The target is prefoldin subunit beta from a Candidatus Aenigmatarchaeota archaeon.

Target sequence: MSELENLIGHLQMQNQQLQSLMMQKQTLMMQSKEIEKALEHVELATDDIYRSVGPILIKTSASDVKSQLEEEKEELDIKIKTLESQEKRLKDKLKENQEKIQNMMPAGQGG

Starting binder sequence: SPLPPGIQVIQTHDPYGPNVILIGAPSPRDAAKALLEALDKRLEEIKDDPDYEAERAQILETKRVNEAFLAQ

Predicted complex (target, then binder):
């Protein structure tokens, strides 16, 4: 199998990996935004708050829920930063491989 | 559709803590009904994805317990 065919195969796999990373990041960003909205509702709460613990609902306090949500958001934001770093590295590698493939191909297409 | 009156339902994704928070439920029975609706929506989101098999099992057990509570 030629070096060009191997590079094209690697490029296709790396594009799929990039799409997967971007989807994972988008999911976590949506979850982080949901937590921000939840914190607004907790701050305004005047009635009882319930939370699930396993199969059981427990009456809880706004301060406990706020602390839990803030901790969850911090963890999500760290994961998002990690995915952004991985995304950047993969995008740079893709660009390098695309340039490699371009340099191995004759200029044979118009436009 | 408009937000359900009186009850705000918040999904969390903490693997070690509670996954649903309910604000403004006037009774434990109303909270249980809102929880069941949220769990049904979550089941639709994860469908039969094998990555979520453990979460699916936990949701089904949580539904069983709360459905039994409501049947009393």
């Amino acid at each position: 199998m030629s070096e060009l065919e191997n590079l094209i195969g690697h490029l296709q796999m790396q594009n799929q990996q990039l799409q997967s990373l971007m989807m994972q990041k988008q999911t976590l960003m949506m979850q982080s935004k949901e937590i921000e909205k939840a914190l607004e509702h907790v701050e305004l709460a005047t009635d009882d708050i319930y939370r699930s613990v396993g199969p059981i609902l427990i009456k809880t306090s706004a301060s406990d829920v706020k602390s839990q949500l803030e901790e969850e958001k911090e963890e999500l934001d760290i994961k998002i930063k990690t995915l952004e770093s991985q995304e950047k590295r993969l995008k740079d590698k893709l660009k390098e491989n695309q340039e490699k493939i371009q340099n191995m191909m004759p200029a044979g297409q118009g436009g | 559709s408009p937000l359900p009156p009186g009850i705000q339902v918040i999904q969390t994704h903490d693997p070690y803590g509670p996954n649903v928070i309910l604000i403004g439920a006037p009774s434990p029975r109303d909270a249980a009904k809102a929880l069941l609706e949220a769990l049904d929506k979550r089941l639709e989101e994860i469908k039969d994805d094998p990555d979520y098999e453990a979460e699916r099992a936990q949701i089904l057990e949580t539904k069983r317990v709360n459905e039994a509570f409501l049947a009393q």

All structures and binding outcomes described here are computed predictions, not measurements.

## Candidate 1

The starting binder, our first baseline, receives I21A, Q58N and V65N. Its I21, on strand 2, rests against target V65 and L69. On helix 2, the binder's own V65 touches target P55, while Q58 has no steady partner.

This candidate is less likely to bind, by the model, and has no reliable placement. Shrinking one hydrophobic side chain and making another polar probably reduces the nonpolar surface buried on binding.

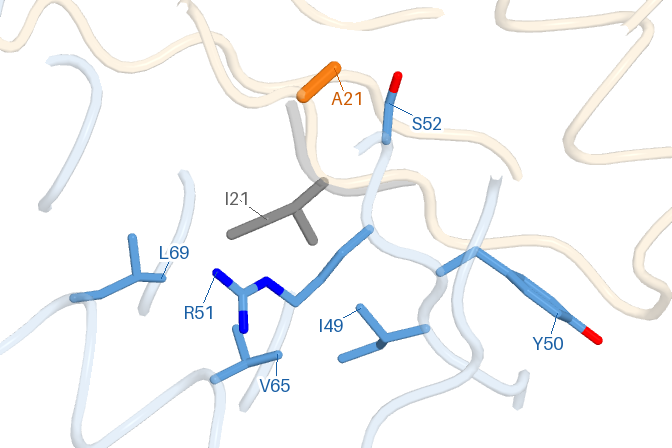
I21A beside target V65 and L69, with the old side chain gray, the new one orange and target residues blue. Here and below, any dashes link polar atoms that lie close in one sampled model; a bond that most other predictions lack is treated as absent in the text.

## Candidate 2

V20Y, L22W and N66Y introduce aromatic rings. On strand 2, V20 and L22 pair through their backbones with target S52 and Y50, and L22 also touches target Y50 and L57. On helix 2, N66 hydrogen-bonds to the backbone of target P55.

The set is computed to be unfavorable, and no clear binding mode emerges. The rings may crowd the paired strands, and tyrosine may not reproduce asparagine's bond.

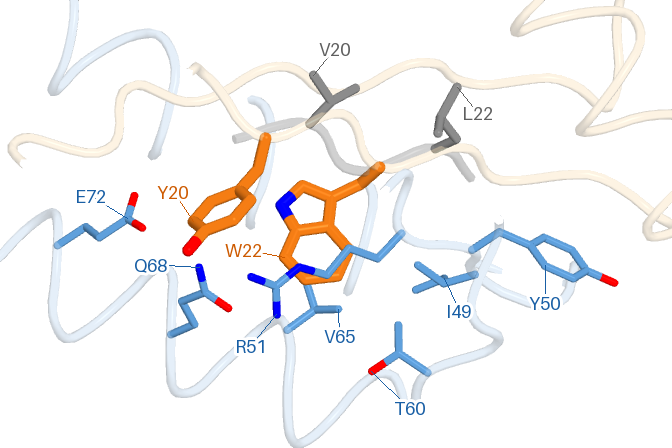
L22W and V20Y near target I49, Y50 and R51.

## Candidate 3

P28A replaces a helix 1 proline that only grazes target Y50 and L57.

The candidate comes out ahead in the prediction and becomes the baseline. A28 lies against target Y50 and makes a backbone hydrogen bond to it, while binder Q8 gains a bond to target H41. Unlike proline, alanine has a backbone NH to donate, which plausibly helps it engage the tyrosine.

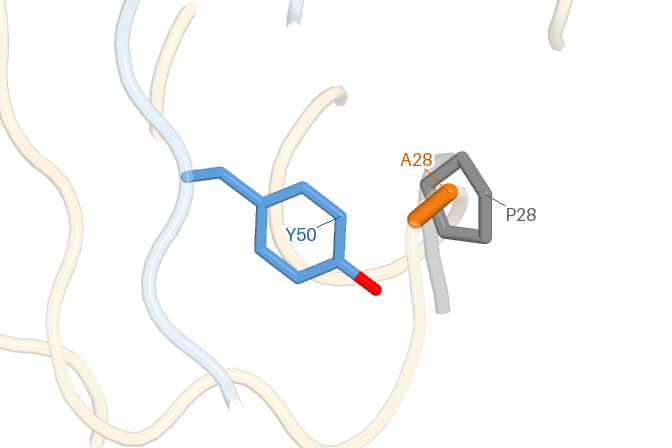
P28A beside target Y50.

## Candidate 4

A25R alters a loop residue that touches target Y50, and V65K alters the helix 2 valine against target P55.

The result is a poorer predicted binder that the model cannot place with confidence. Long, positively charged side chains may fit badly where small nonpolar ones meet these target rings.

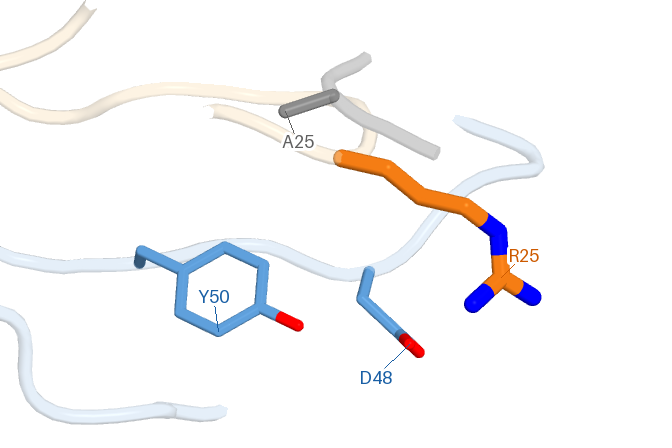
A25R near target D48 and Y50.

## Candidate 5

Next come V20Q, E61K and N66F. Binder V20 pairs with target S52, while on helix 2, E61 skims target P55 and N66 bonds to its backbone.

This candidate is expected to be a weaker binder, and its position is uncertain. Phenylalanine cannot supply asparagine's side-chain hydrogen bond, one possible cost among three substitutions.

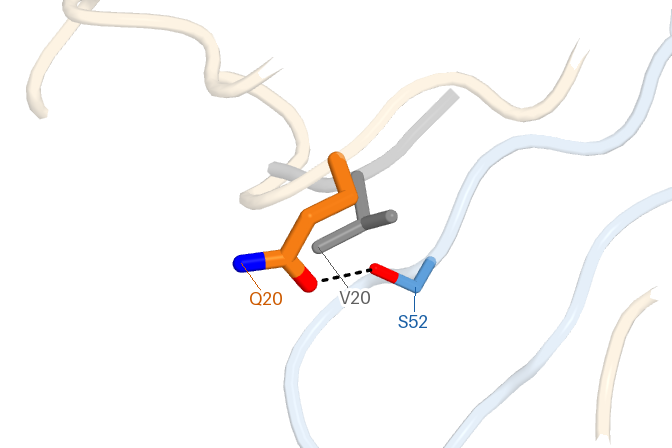
V20Q beside target S52.

## Candidate 6

I10D and I23P replace two isoleucines. I10, on strand 1, touches target A38, and I23, on strand 2, nestles among target H41, V42 and I49.

The pair comes out far behind in the prediction, with no dependable complex. Proline restricts the backbone and lacks an NH, so it may distort strand 2, although its effect is not separated from the aspartate's.

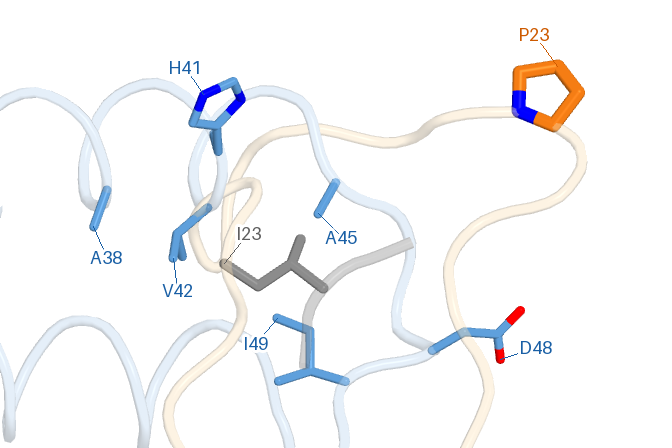
I23P, overlaid on the baseline's pose, near target H41, V42 and I49.

## Candidate 7

N19E and L22V both lie on strand 2. In the baseline, N19 only brushes target S52, while L22 pairs with and leans on target Y50.

The model rates this candidate more likely to bind, so both substitutions carry forward. E19 makes a backbone hydrogen bond to target S52, and V22 keeps its pairing but now packs against target L57. Binder Q8 loses its bond to target H41. Valine's preference for strands may help, though either substitution could be responsible.

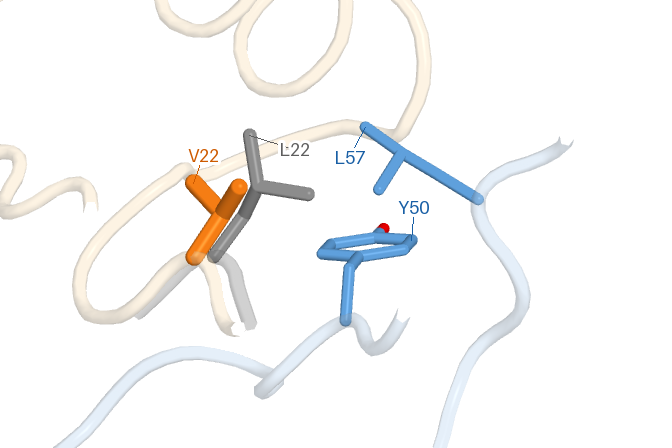
L22V with target Y50 and L57.

## Candidate 8

Q8H changes a strand 1 residue lying against target H41, and A25L enlarges the loop alanine on target Y50.

Together they are computed to be strongly unfavorable, leaving no trustworthy placement. As with arginine earlier, position 25 may lack room for a larger side chain.

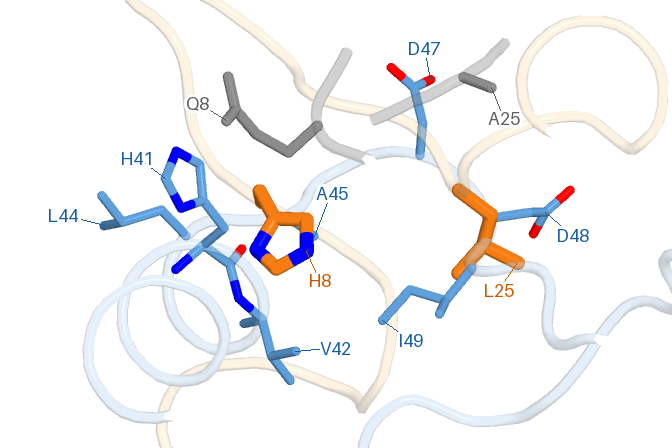
A25L and Q8H, overlaid on the baseline's pose, near target H41, A45 and D48.

## Candidate 9

This candidate combines I10D, I21F and K33R. Binder I10 touches target A38, I21 touches target V65 and L69, and K33, on helix 1, has no lasting contact.

It is a better predicted binder and becomes the baseline. D10 stays against target A38 and adds packing and a hydrogen bond with target H41. F21 keeps isoleucine's partners and also reaches target I49 and R51, while R33 stays off the interface. Binder T12 settles against target E34 and I35, and binder H13 gains a backbone bond to that glutamate.

The broader ring and new polar contacts probably help. Since I10D is tolerated here, I23P looks the likelier problem in candidate 6.

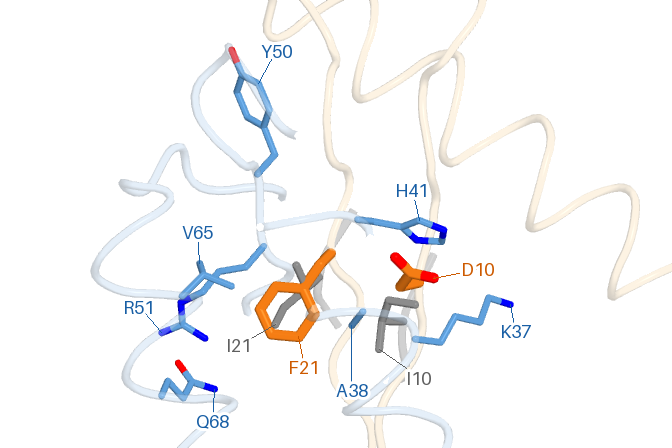
I21F and I10D with target A38, H41, R51 and V65.

## Candidate 10

V22I and A31V each add a little bulk. V22 pairs with target Y50 and touches target L57, while A31, on helix 1, sits against the same tyrosine.

This candidate is much less likely to bind, by the model, which finds no convincing arrangement. Position 22 has already accommodated leucine, so crowding at 31 is a reasonable suspicion, though isoleucine's shape could also matter.

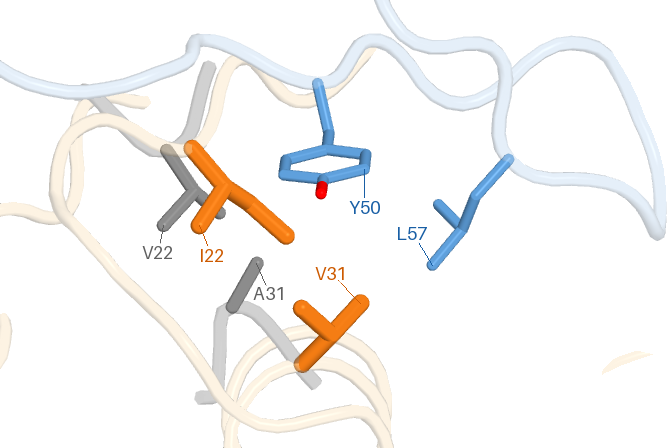
V22I and A31V beside target Y50 and L57.

## Candidate 11

E19M removes a charge and A25E adds one. In this baseline, E19 forms a salt bridge with target R51 and a hydrogen bond with target Q68, but lies near the like-charged target E72. A25 touches target Y50.

A much weaker binder is expected, with no well-defined pose. Losing those polar contacts may contribute, as may putting a larger, charged residue against the tyrosine.

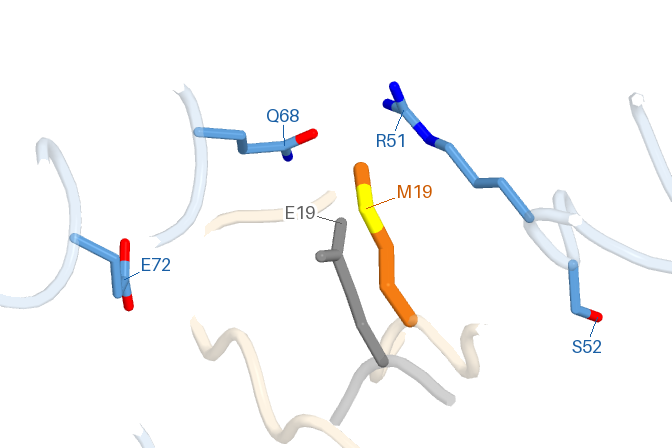
E19M near target R51, Q68 and E72.

## Candidate 12

F21G removes the ring that contacts target I49, R51, V65 and L69, while A31Y adds a ring where alanine meets target Y50.

The candidate falls far behind in the prediction and cannot be placed reliably. Glycine probably leaves a gap and loosens the strand, while tyrosine may be too large for position 31.

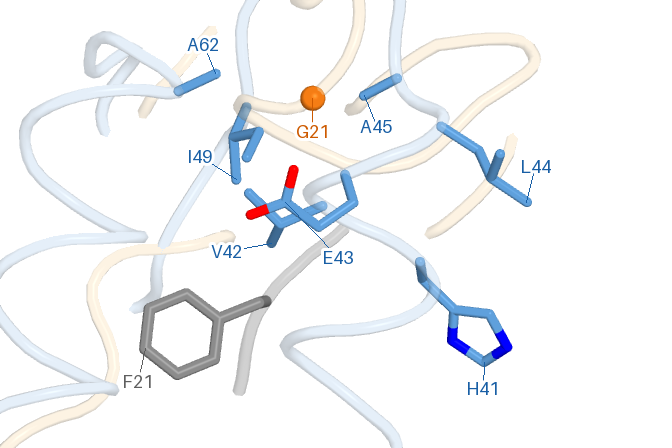
F21G, overlaid on the baseline's pose, with target H41, V42 and I49.

## Candidate 13

Q11M alone replaces a strand 1 glutamine that scarcely reaches target E34.

The prediction is essentially unchanged, so the baseline stays. M11 is just as peripheral. Binder H13 shifts its packing from target Q31 to E34, binder I23 gains target A45, and binder F21 loses target I49. These changes may roughly cancel.

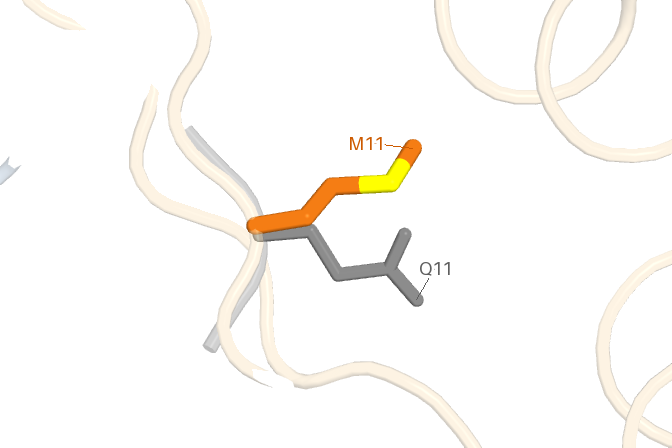
Q11M, with no target residue close enough to draw.

## Candidate 14

H13F and N66V make two polar positions nonpolar. H13, on strand 1, touches target Q31 and bonds to target E34 through backbone and side chain. N66 bonds to the backbone of target P55.

This is a far poorer predicted binder. F13 keeps only the packing, and V66 has no steady contact. Binder T12, V20 and V22 also lose interactions. The likely cost is hydrogen bonding that neither new side chain can provide.

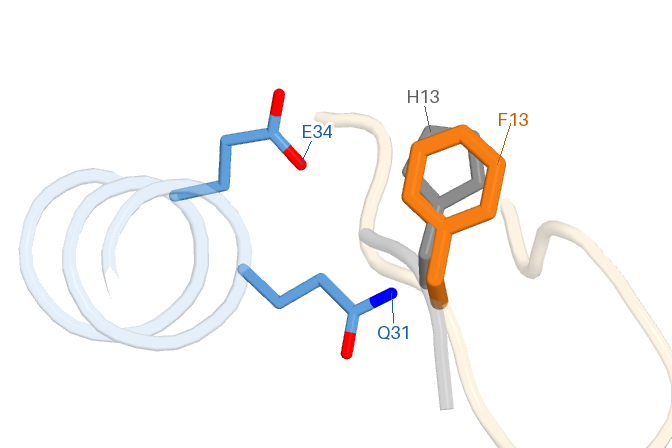
H13F beside target Q31 and E34.

## Candidate 15

Q8V and D10I make strand 1 more hydrophobic. Both old residues touch target H41, and D10 also bonds to it and contacts target A38.

The pair is computed to be unfavorable. V8 still meets the histidine, but I10 touches only the alanine, and binder T12, H13 and V22 lose contacts. This suggests that aspartate helps hold strand 1 in place, although Q8V may share the blame.

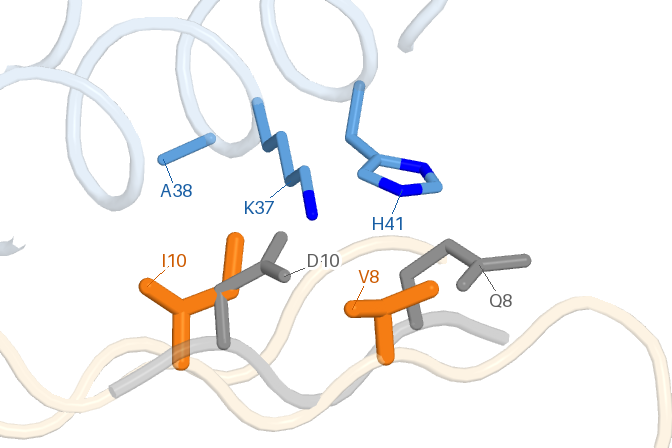
D10I and Q8V near target K37, A38 and H41.

## Candidate 16

Q8M, D10N and E61Q arrive together. Q8 and D10 rest on target H41, with D10 also bonding to it and touching target A38. E61 grazes target P55.

By the model, binding is much less likely. M8 moves to target I35 and A38, N10 bonds to target E72, and Q61 has no stable partner. Binder G24 and A25 pair with target D48, but binder T12 and H13 lose their packing. Strand 1 appears to slip, perhaps because its hold on the histidine is gone.

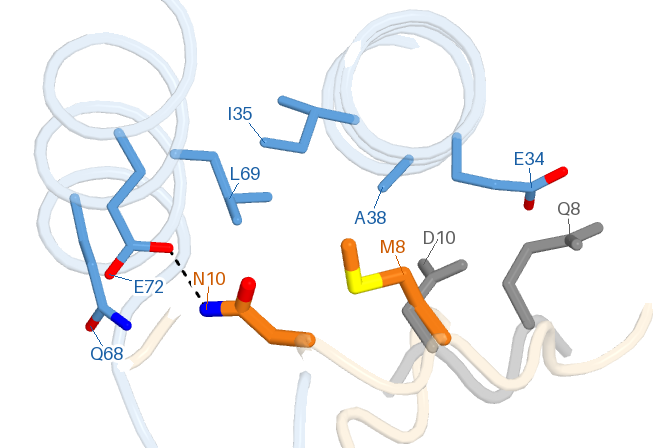
D10N and Q8M near target I35, A38 and E72, with the baseline binder overlaid on the new pose.

## Candidate 17

P15E changes a loop proline with no steady target contact, and L35F changes a helix 1 leucine against target L57.

This candidate is expected to be a stronger binder and takes over as the baseline. F35 touches the same target leucine, and E15 remains unengaged. The contacts do not explain the gain.

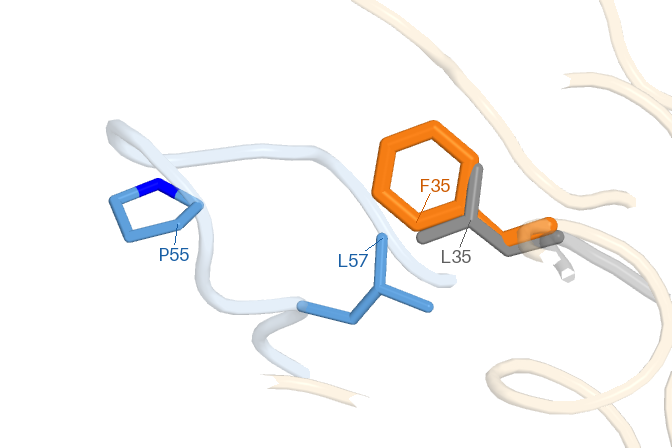
L35F beside target P55 and L57.

## Candidate 18

The substitutions are D10E, E19A and V22L. D10 contacts target A38 and H41, E19 bonds to target R51 and Q68, and V22 pairs with target Y50 and touches target L57.

The combination is computed to be highly unfavorable. E10 still bonds to the histidine but no longer packs against it, A19 loses glutamate's bonds, and binder T12 loses target I35. L22 adds packing on the tyrosine. The longer acid may displace strand 1, but no single cause is isolated.

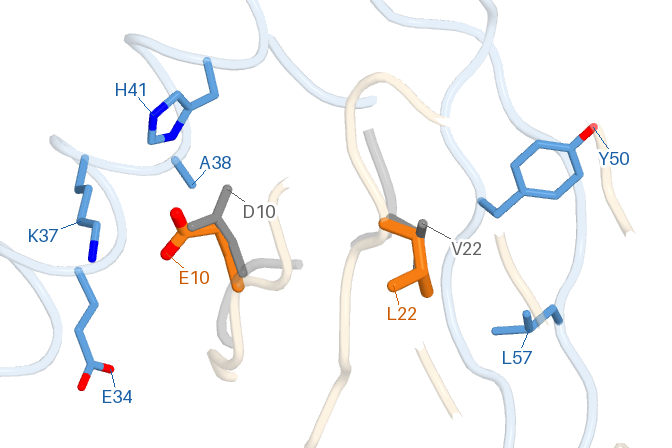
V22L and D10E with target A38, H41, Y50 and L57.

## Candidate 19

Q11M returns alongside E19N, which restores the starting asparagine. Q11 skims target E34, while E19 bonds to target R51 and Q68 close to target E72.

The candidate comes out ahead in the prediction, and both substitutions are kept. M11 and N19 make only glancing contact. Binder Q8 bonds to target H41, I23 reaches target A45, and F35 reaches target S52, while H13 loses target Q31 and V22 loses target L57.

Neither position 19 nor binder D14 now holds a negative charge near target E72, which may outweigh the lost salt bridge. Q11M alone is neutral in candidate 13, pointing toward E19N, although that baseline differs.

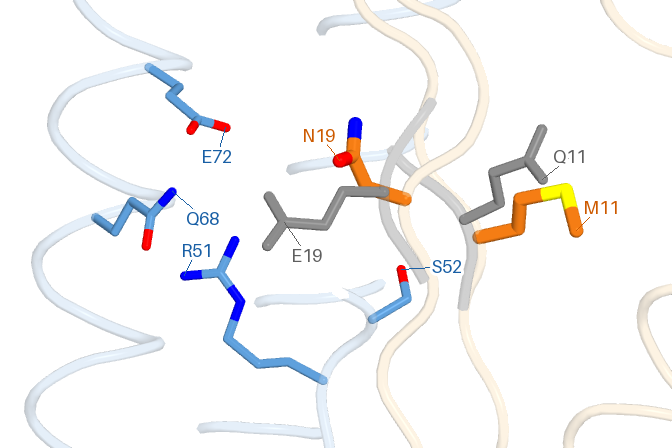
E19N and Q11M, with target R51, S52, Q68 and E72.

## What this target wants

Candidate 19 is the best design overall, a far better predicted binder than the start, with a confidently modelled interface. It carries I10D, Q11M, P15E, I21F, L22V, P28A, K33R and L35F.

Final sequence: SPLPPGIQVDMTHDEYGPNVFVIGAPSARDAARAFLEALDKRLEEIKDDPDYEAERAQILETKRVNEAFLAQ

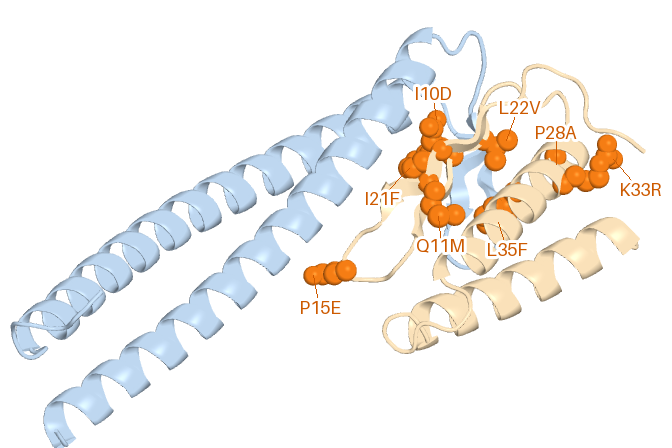
The final complex, with the target pale blue, the binder pale orange and side chains that differ from the start as orange spheres.

The predictions favor an intact strand 2, with binder V20 and V22 paired to the backbone of target S52 and Y50. Substantial hydrophobic residues alternate with them: F21 against target R51, V65 and L69, and I23 against target H41, V42, A45 and I49.

On strand 1, they favor polar residues, with Q8 and D10 bonding to target H41, and T12 and H13 engaging target E34. Around target Y50, they favor alanine at binder positions 25, 28 and 31, while phenylalanine fits at 35 against target L57. Binder T62 and V65 cover target P55, and N66 bonds to its backbone.

The predictions disfavor designs with bulk at binder positions 25 or 31, proline or glycine in strand 2, polar replacements at 65, or the loss of D10, H13 or N66. Negative charge near target E72 may also be best avoided. Most of these preferences are inferred from combined substitutions, and only P28A shows a predicted gain on its own.